The starting design is a 63-residue helical minibinder, and it has no well-defined resting place on its target. That target is RuvA from Actinomycetota, a subunit of the Holliday junction branch migration complex.

The target sequence: MIGRVIGEVIERIDGPHHSLVTVLVSGLGIEVHAPRVDLEQATEQARIDLFTDFVIREDAMTLYGFATSARRSLFRLLQTVTGVGPKVALTILATTETDDLMEAIVDGDLAYLERIPGIGKKVASRISLELREKMSLPKGGSKSSVRNDVVSALINLGYGEREASAAASELGAGVEIDVALKEALSRLNRTKR

The starting binder: SSLIRFLQRLARRSPEFREAVRRVMERFLRNGGIDPRVWLAAYLLYRIAKRELREDARRRRRR

In silico complex, binder last:
């Protein structure tokens, strides 16, 4: 697997949302597809350093490149959604800011997602539903409830399971998850006195 | 990046959230901010901070 490509850009072909660059690495011209924003900081001397994801398909092997490992990882995460392939995932990263995308996913803002080129109502709904599910622990003991989601969030932050469960106990019914997390964190903070 | 700056602001303004923000930032450094399990906690802290900012604005209208 090719995870990083560093070298001289010897060819660049720009498209509407992303570009194809050829990077010279030890005598090899390696083709990488990247959003234009990931190429802006690449080089004063035609040198580029891209975090890559190597996608193998039945009829092609393609490298996708990003300026940061976080953007590459978001590219991988988006492709876990049914109906989202590398091309759609690349377009998402080329046309959105990560924070805005994540806010839209958590809030279920389908209109935001539908504005992305190549994303219709069906795919937008899948992005929101499937990524919201992945934001919970895969091995969480119970189906999604506010209490269980708060406990999972606290465990993911490194609180002990016992202290997380205790802090999330006695949460009011119907309380929104962010309010529930605030209350649990306040209880954890009080016990340190 | 914007999320990170917002979380840092929450920690400076609200001491009760400092430890949670520190833990989010530590996990971002460890994993490059890519673990979806950490993203839920980070986003919930962001929503808390937005709610507090709105409440502060309301209090300032009482002149």
């Amino acid at each position: 697997m090719i995870g990083r490509v560093i070298g001289e850009v010897i060819e660049r072909i720009d498209g509407p949302h992303h570009s194809l660059v050829t990077v010279l690495v030890s005598g090899l011209g390696i083709e990488v597809h990247a959003p234009r924003v990931d190429l802006e900081q690449a080089t004063e001397q035609a040198r580029i350093d891209l975090f890559t994801d190597f996608v193998i398909r039945e009829d092609a092997m393609t490298l996708y490149g990003f300026a940061t490992s976080a953007r590459r990882s978001l590219f991988r995460l988006l492709q876990t959604v049914t109906g989202v392939g590398p091309k759609v995932a690349l377009t998402i990263l080329a046309t959105t800011e990560t924070d805005d995308l994540m806010e839209a996913i958590v809030d279920g803002d389908l209109a935001y997602l539908e504005r992305i080129p190549g994303i219709g109502k069906k795919v937008a709904s899948r992005i929101s539903l499937e990524l919201r599910e992945k934001m919970s622990l895969p091995k969480g003991g119970s189906k999604s409830s506010v209490r269980n989601d708060v406990v999972s969030a606290l465990i993911n932050l490194g609180y002990g399971e016992r202290e997380a469960s205790a802090a999330a106990s006695e949460l009011g019914a119907g309380v929104e998850i962010d309010v529930a997390l605030k209350e649990a964190l306040s209880r954890l903070n009080r016990t340190k006195r | 990046s914007s999320l990170i700056r917002f979380l840092q602001r929450l920690a400076r303004r609200s001491p009760e959230f400092r430890e949670a923000v520190r833990r989010v930032m530590e996990r971002f450094l460890r994993n490059g901010g890519i673990d979806p399990r950490v993203w839920l906690a980070a986003y919930l802290l962001y929503r808390i901070a937005k709610r507090e900012l709105r409440e502060d604005a309301r209090r300032r209208r009482r002149r």

Every structure and every verdict on binding here is a prediction drawn from a computed interface, with nothing measured. All substitutions are in the binder, and each variant is built from, and compared with, the best design so far.

What happens with p.Glu16Pro in helix 2 and p.Tyr43Glu in helix 3? Predicted binding is reduced. Neither this variant nor the start docks reliably, so contacts offer no explanation, although proline generally disturbs helices and glutamate lacks tyrosine's broad ring.

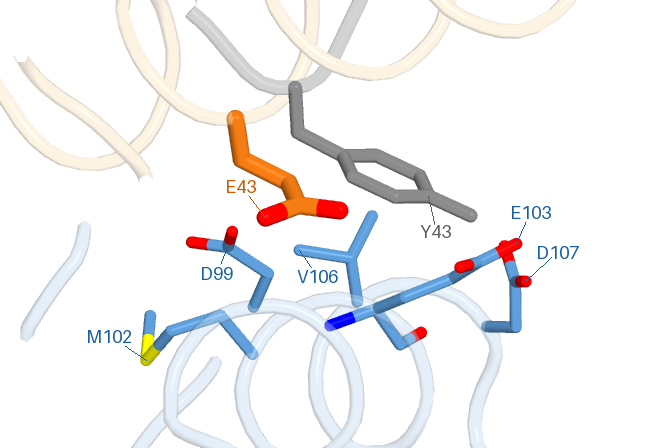
The p.Tyr43Glu site, with the old side chain in gray, the new one in orange, and target residues including Met102, Glu103 and Val106 in blue. Throughout, dashed lines are the polar contacts of just the one model drawn; the text counts only contacts that most of the models share.

How does p.Leu44Glu fare? It is predicted to be harmful. A charge replaces a hydrophobic side chain in helix 3, but the binder's placement stays uncertain, so the cost cannot be traced to any contact.

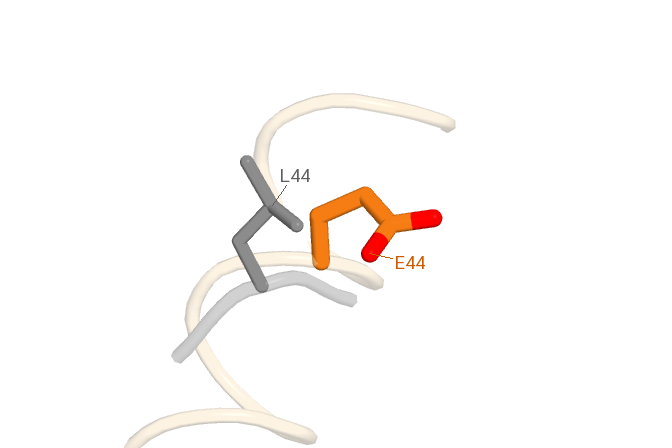
The p.Leu44Glu site, with the old binder laid onto the new pose and no target residue near enough to draw.

What about p.Leu40Tyr, in the same helix? Predicted affinity increases, and this becomes the best design so far. The binder now takes a definite position, with Tyr40 lying against the target's Val106, Met135, Leu137 and Ile177. A broad aromatic ring plausibly covers this hydrophobic patch better than leucine can.

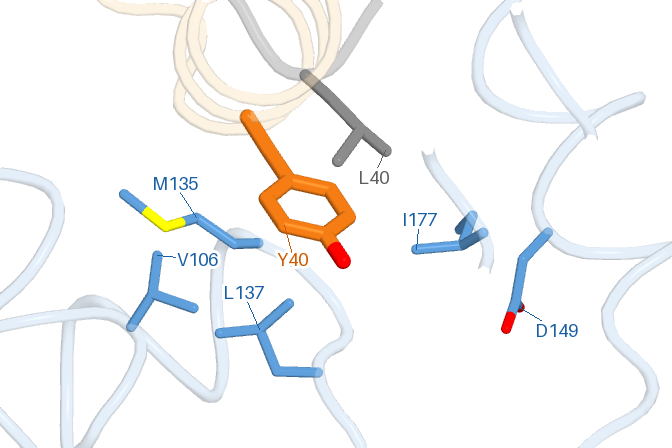
Binder p.Leu40Tyr among target Val106, Met135, Leu137, Asp149 and Ile177.

What do p.Pro36Ala and p.Arg37Lys do together? Predicted binding is improved, and both are kept. Early in helix 3, Ala36 meets the target's Leu77, Lys134 and Met135 just as proline does, while Lys37 preserves arginine's contacts with target Met135 and Asn156. Binder Arg27 even loses a hydrogen bond to the backbone of target Leu157, so the contacts do not explain the gain.

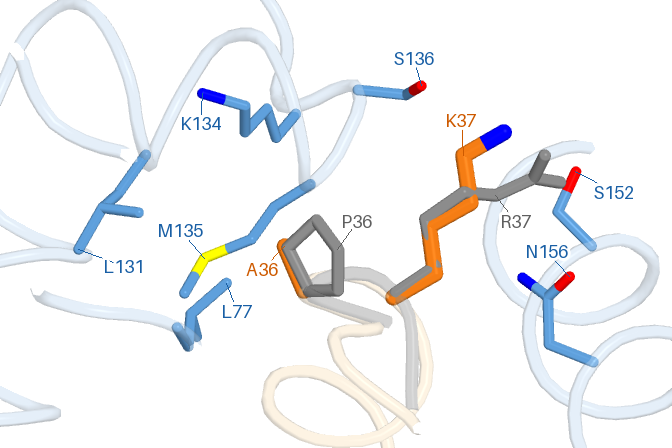
Binder p.Pro36Ala and p.Arg37Lys near target Leu77, Lys134, Met135 and Asn156.

How does the design respond to p.Glu16Tyr with p.Val38Asn? Predicted affinity decreases sharply. Before the change, binder Glu16 hydrogen-bonds to target Ser186 and rests on Asn189, while binder Val38 grazes target Asn156. Afterward there is no dependable docking arrangement. A bulky ring may suit the polar site at position 16 poorly, but either substitution could be responsible.

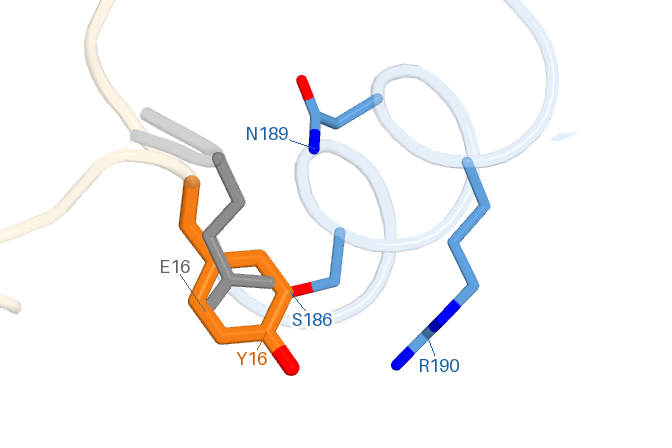
Binder p.Glu16Tyr, laid onto the earlier design's pose, beside target Ser186, Asn189 and Arg190.

And p.Val38Gln on its own? It is predicted to be helpful and is carried forward. Where valine only brushes target Asn156, glutamine settles against it, probably helped by its longer, polar side chain. Binder Ala41 gains contact with target Ala153 and Asn156, and the backbone of binder Ala20 hydrogen-bonds to target Tyr159. In exchange, binder Leu3 leaves target Thr98 and Met102, and binder Arg23 loses its hydrogen bond to the target's Leu157 backbone.

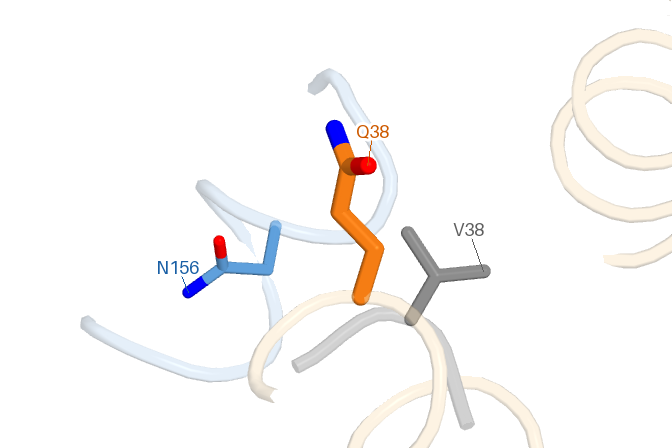
Binder p.Val38Gln next to target Asn156.

What comes of pairing p.Tyr40Trp with p.Glu52Gly? Predicted binding is greatly reduced. Tryptophan touches target Val106, Met135 and Leu137 as tyrosine does, but glycine gives up Glu52's salt bridge to target Lys182 and may also loosen helix 3. Helix 2 loses contacts with target Ser186 and Leu185 as well. The missing salt bridge is a plausible cause, though the larger ring may share the blame.

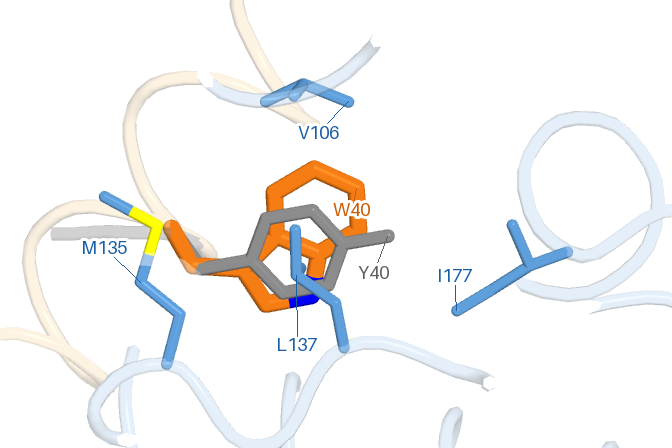
Binder p.Tyr40Trp with target Val106, Met135, Leu137 and Ile177.

Where do p.Gln38Asp and p.Tyr43Phe lead? The pair is predicted to be very harmful. Locally little looks amiss: Asp38 hydrogen-bonds to target Asn156, and Phe43 keeps tyrosine's contacts with target Met102, Glu103 and Val106. Elsewhere, despite some new hydrogen bonds, binder Ala41 parts from target Ala153 and Asn156, and binder Arg47 loses its salt bridge to target Asp178. Those losses may outweigh the gains.

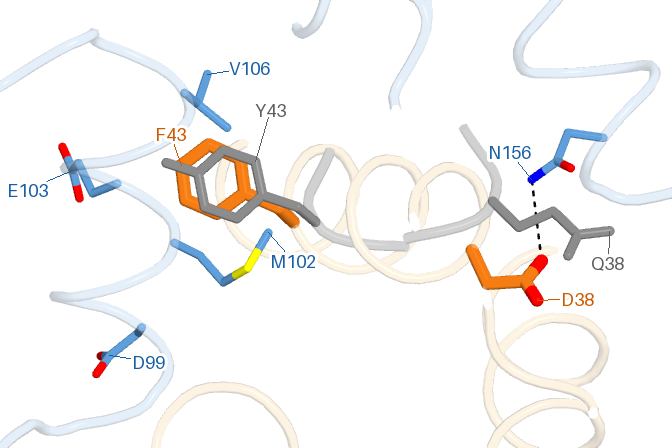
Binder p.Gln38Asp and p.Tyr43Phe with target Asp99, Met102, Glu103, Val106 and Asn156.

What is the effect of p.Phe17Gln plus p.Tyr43Lys? Predicted affinity decreases steeply. Phe17, in helix 2, leans on target Lys182 and Leu185, which glutamine scarcely reaches. Lys43 forms a salt bridge with target Glu103 but abandons Met102 and Val106, and helix 2 loses hydrogen bonds to target Ser186 and Tyr159. A new charge pair seems poor payment for the lost aromatic packing.

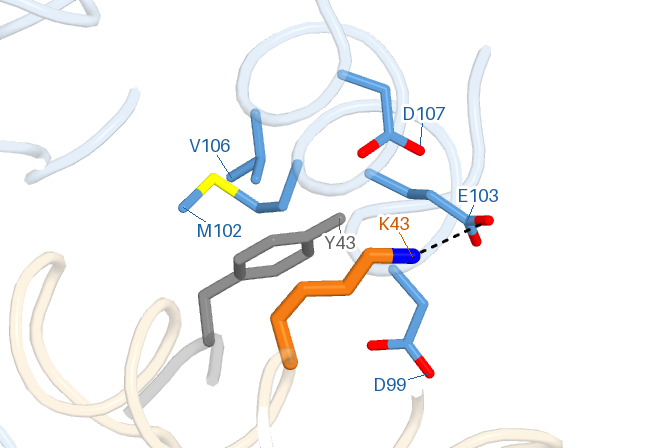
Binder p.Tyr43Lys facing target Asp99, Met102, Glu103, Val106 and Asp107.

How about p.Glu16His alone? Predicted binding is reduced. Histidine hydrogen-bonds to target Asn189, replacing glutamate's bond to Ser186 and its packing against Asn189. The variant falls behind even though binder Arg23 no longer sits close to the like-charged target Lys192, which suggests that glutamate's reach to Ser186 matters.

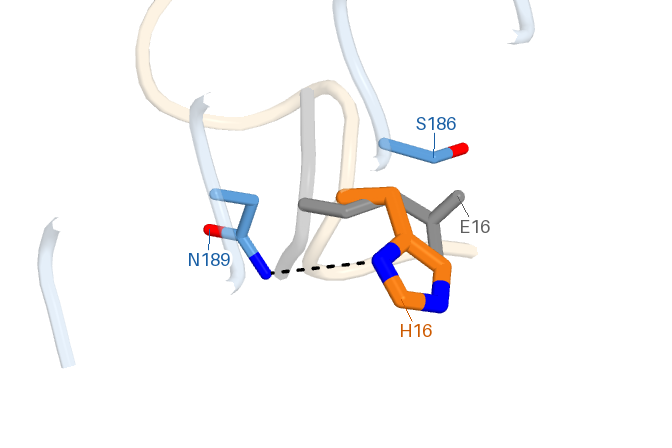
Binder p.Glu16His beside target Ser186 and Asn189.

What follows from p.Arg30Leu and p.Lys37Glu? Together they are predicted to be strongly harmful. Beforehand, binder Arg30 skims target Arg72 and Arg76, and binder Lys37 lies along target Met135; the variant has no settled position at all. Both substitutions make the binder less positive, but those modest contacts do not reveal why the cost is so large.

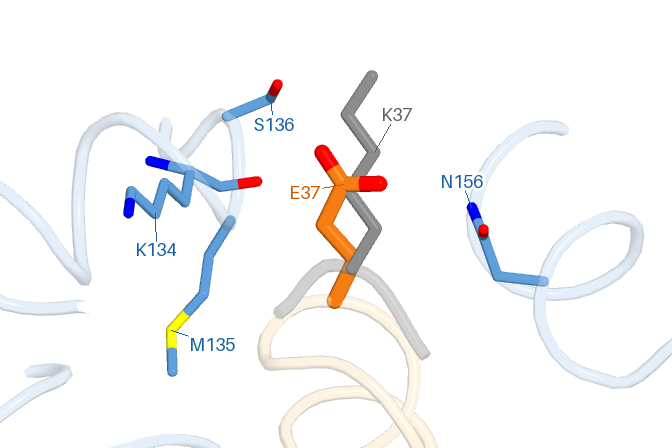
Binder p.Lys37Glu, overlaid on the earlier design's pose, near target Lys134, Met135, Ser136 and Asn156.

How do p.Arg23His and p.Trp39Asn play out? Predicted binding is severely reduced. Binder Trp39 normally nestles among target Ala70, Ser73, Leu74, Leu77, Thr98 and Met102 and hydrogen-bonds to Ser73. Binder Arg23 runs along target Leu157, Gly158 and Tyr159, bonding to the Gly158 backbone. With both replaced, the binder no longer docks convincingly. Asparagine is probably too small and polar for tryptophan's largely hydrophobic site, though its share cannot be isolated.

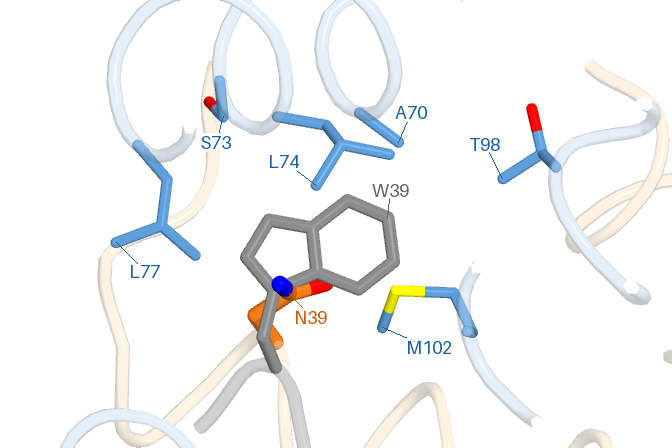
Binder p.Trp39Asn amid target Ala70, Ser73, Leu74, Leu77, Thr98 and Met102.

What if p.Glu16Asp accompanies p.Ile48Tyr? Predicted affinity decreases markedly. The shorter aspartate, like histidine, bonds to target Asn189 instead of Ser186. In helix 3, Ile48 fits against target Asp178, Leu181 and Lys182, whereas tyrosine retains only Lys182. Either loss could matter, and new hydrogen bonds to target Ser69, Arg72 and Ser73 apparently fail to compensate.

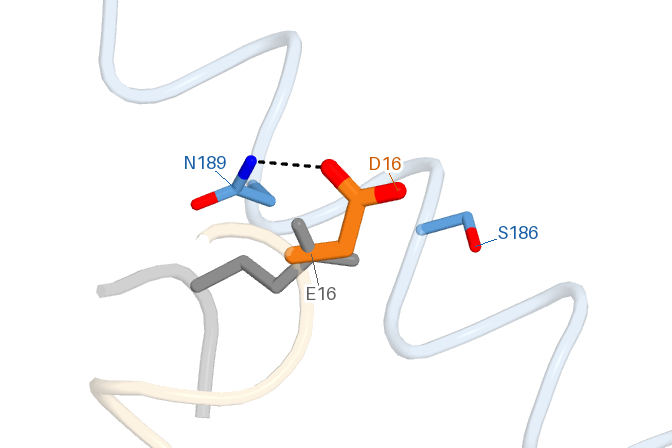
Binder p.Glu16Asp with target Ser186 and Asn189.

What do p.Phe6Gln and p.Ile34Leu bring? Predicted binding is improved, giving a new best design so far. Position 6, in helix 1, has no lasting target contact with either side chain. In the binder's loop, Ile34 hardly meets target Ser73, whereas Leu34 makes a backbone hydrogen bond to it, and nearby Gly32 adds one to target Arg76. The loop may be better seated, although neither substitution is tested alone.

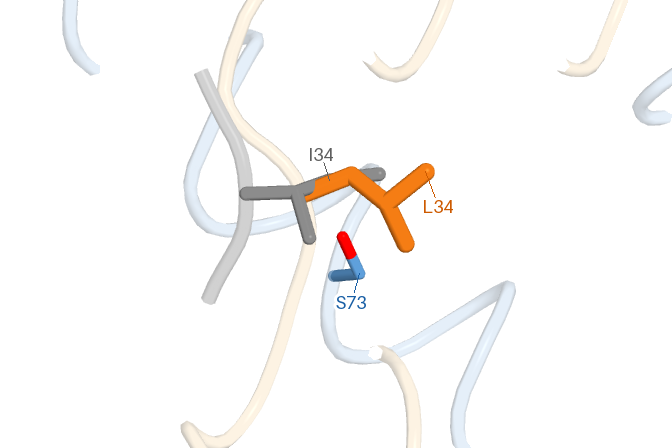
Binder p.Ile34Leu next to target Ser73.

How does a variant with p.Arg27Val and p.Asp56Leu compare? Predicted binding is essentially unchanged, and the pair is not kept. Either residue at position 27 only skirts the target around Leu157, and position 56 holds no stable contact. Helix 2 gains polar links, including a salt bridge from Arg23 to target Glu163, while shedding packing against target Lys182, Leu185 and Asn189. These shifts may cancel out.

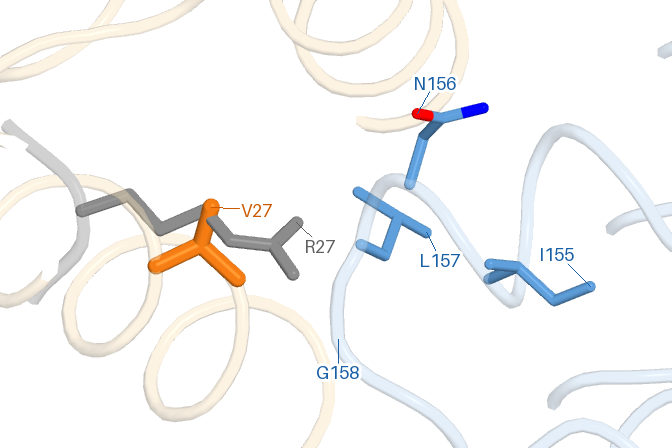
Binder p.Arg27Val near target Ile155, Asn156, Leu157 and Gly158.

What about p.Arg5Glu with p.Glu52Asp? This pair is predicted to be harmful. Position 5 goes from no consistent contact to a glancing one with target Thr68, and Asp52 retains the salt bridge to target Lys182. The binder gains contacts with target Glu163 and Leu157 but loses helix 2 packing against Lys182, Leu185 and Asn189. The previous variant absorbs the same losses, so they are at most a partial explanation.

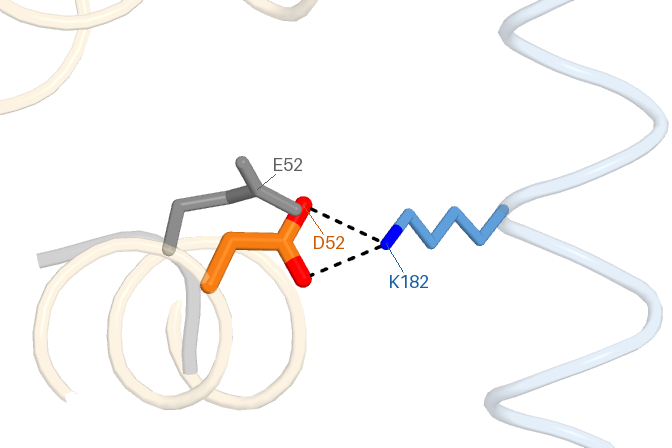
Binder p.Glu52Asp opposite target Lys182.

What happens when p.Leu7Ile joins p.Glu19Asp? Predicted affinity increases, and both are retained. Position 7 makes no persistent target contact before or after, while Asp19 hydrogen-bonds to target Tyr159, which glutamate simply rests against. Binder Leu3 also picks up target Asp99 and Met102, and binder Leu45 meets target Leu157. The benefit may come from the new bond, the added packing or both.

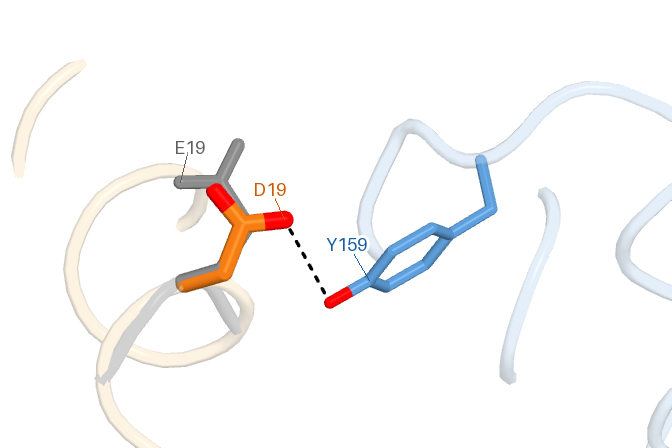
Binder p.Glu19Asp beside target Tyr159.

That variant is the best overall, with a confidently modeled interface and predicted binding far better than at the start. It carries p.Phe6Gln, p.Leu7Ile, p.Glu19Asp, p.Ile34Leu, p.Pro36Ala, p.Arg37Lys, p.Val38Gln and p.Leu40Tyr.

Its sequence: SSLIRQIQRLARRSPEFRDAVRRVMERFLRNGGLDAKQWYAAYLLYRIAKRELREDARRRRRR

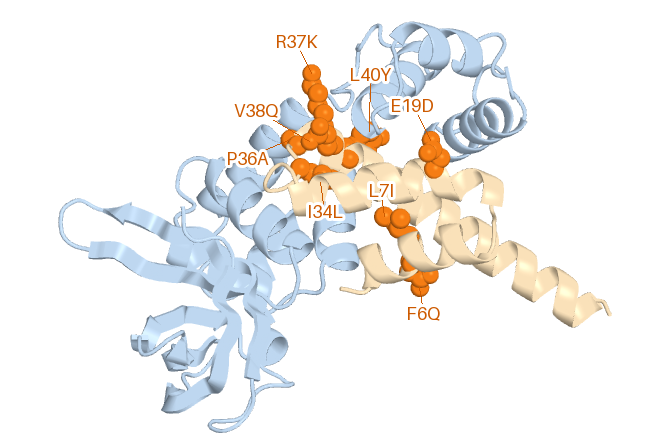
The whole final complex, with the target in pale blue, the binder in pale orange, and side chains that differ from the start as orange spheres.

The predictions favor a binder whose helix 3 presents aromatic rings to RuvA's hydrophobic patches: Trp39 by target Leu74, Leu77 and Met102, Tyr40 by target Val106, Met135 and Leu137, and Tyr43 by target Met102 and Val106. Aliphatic Leu44 and Ile48 extend that face toward target Leu181, while Phe17 on helix 2 covers target Leu185.

Around this core, they favor polar side chains of suitable length and charge. The binder's Gln38, Glu16 and Asp19 meet the target's Asn156, Ser186 and Tyr159, respectively. Binder Arg47 and Arg51 pair with target Glu176 and Asp178, and binder Glu52 and Glu55 with target Lys182.

Single substitutions support Tyr40, Gln38 and Glu16, and argue against an acid at position 44. Paired substitutions warn, less specifically, against trading interface aromatics for polar or charged residues, enlarging Ile48, reversing the charge at position 37 or removing it at position 52. In these models, extra hydrogen bonds or salt bridges are no guarantee of a gain when established packing is lost along the way.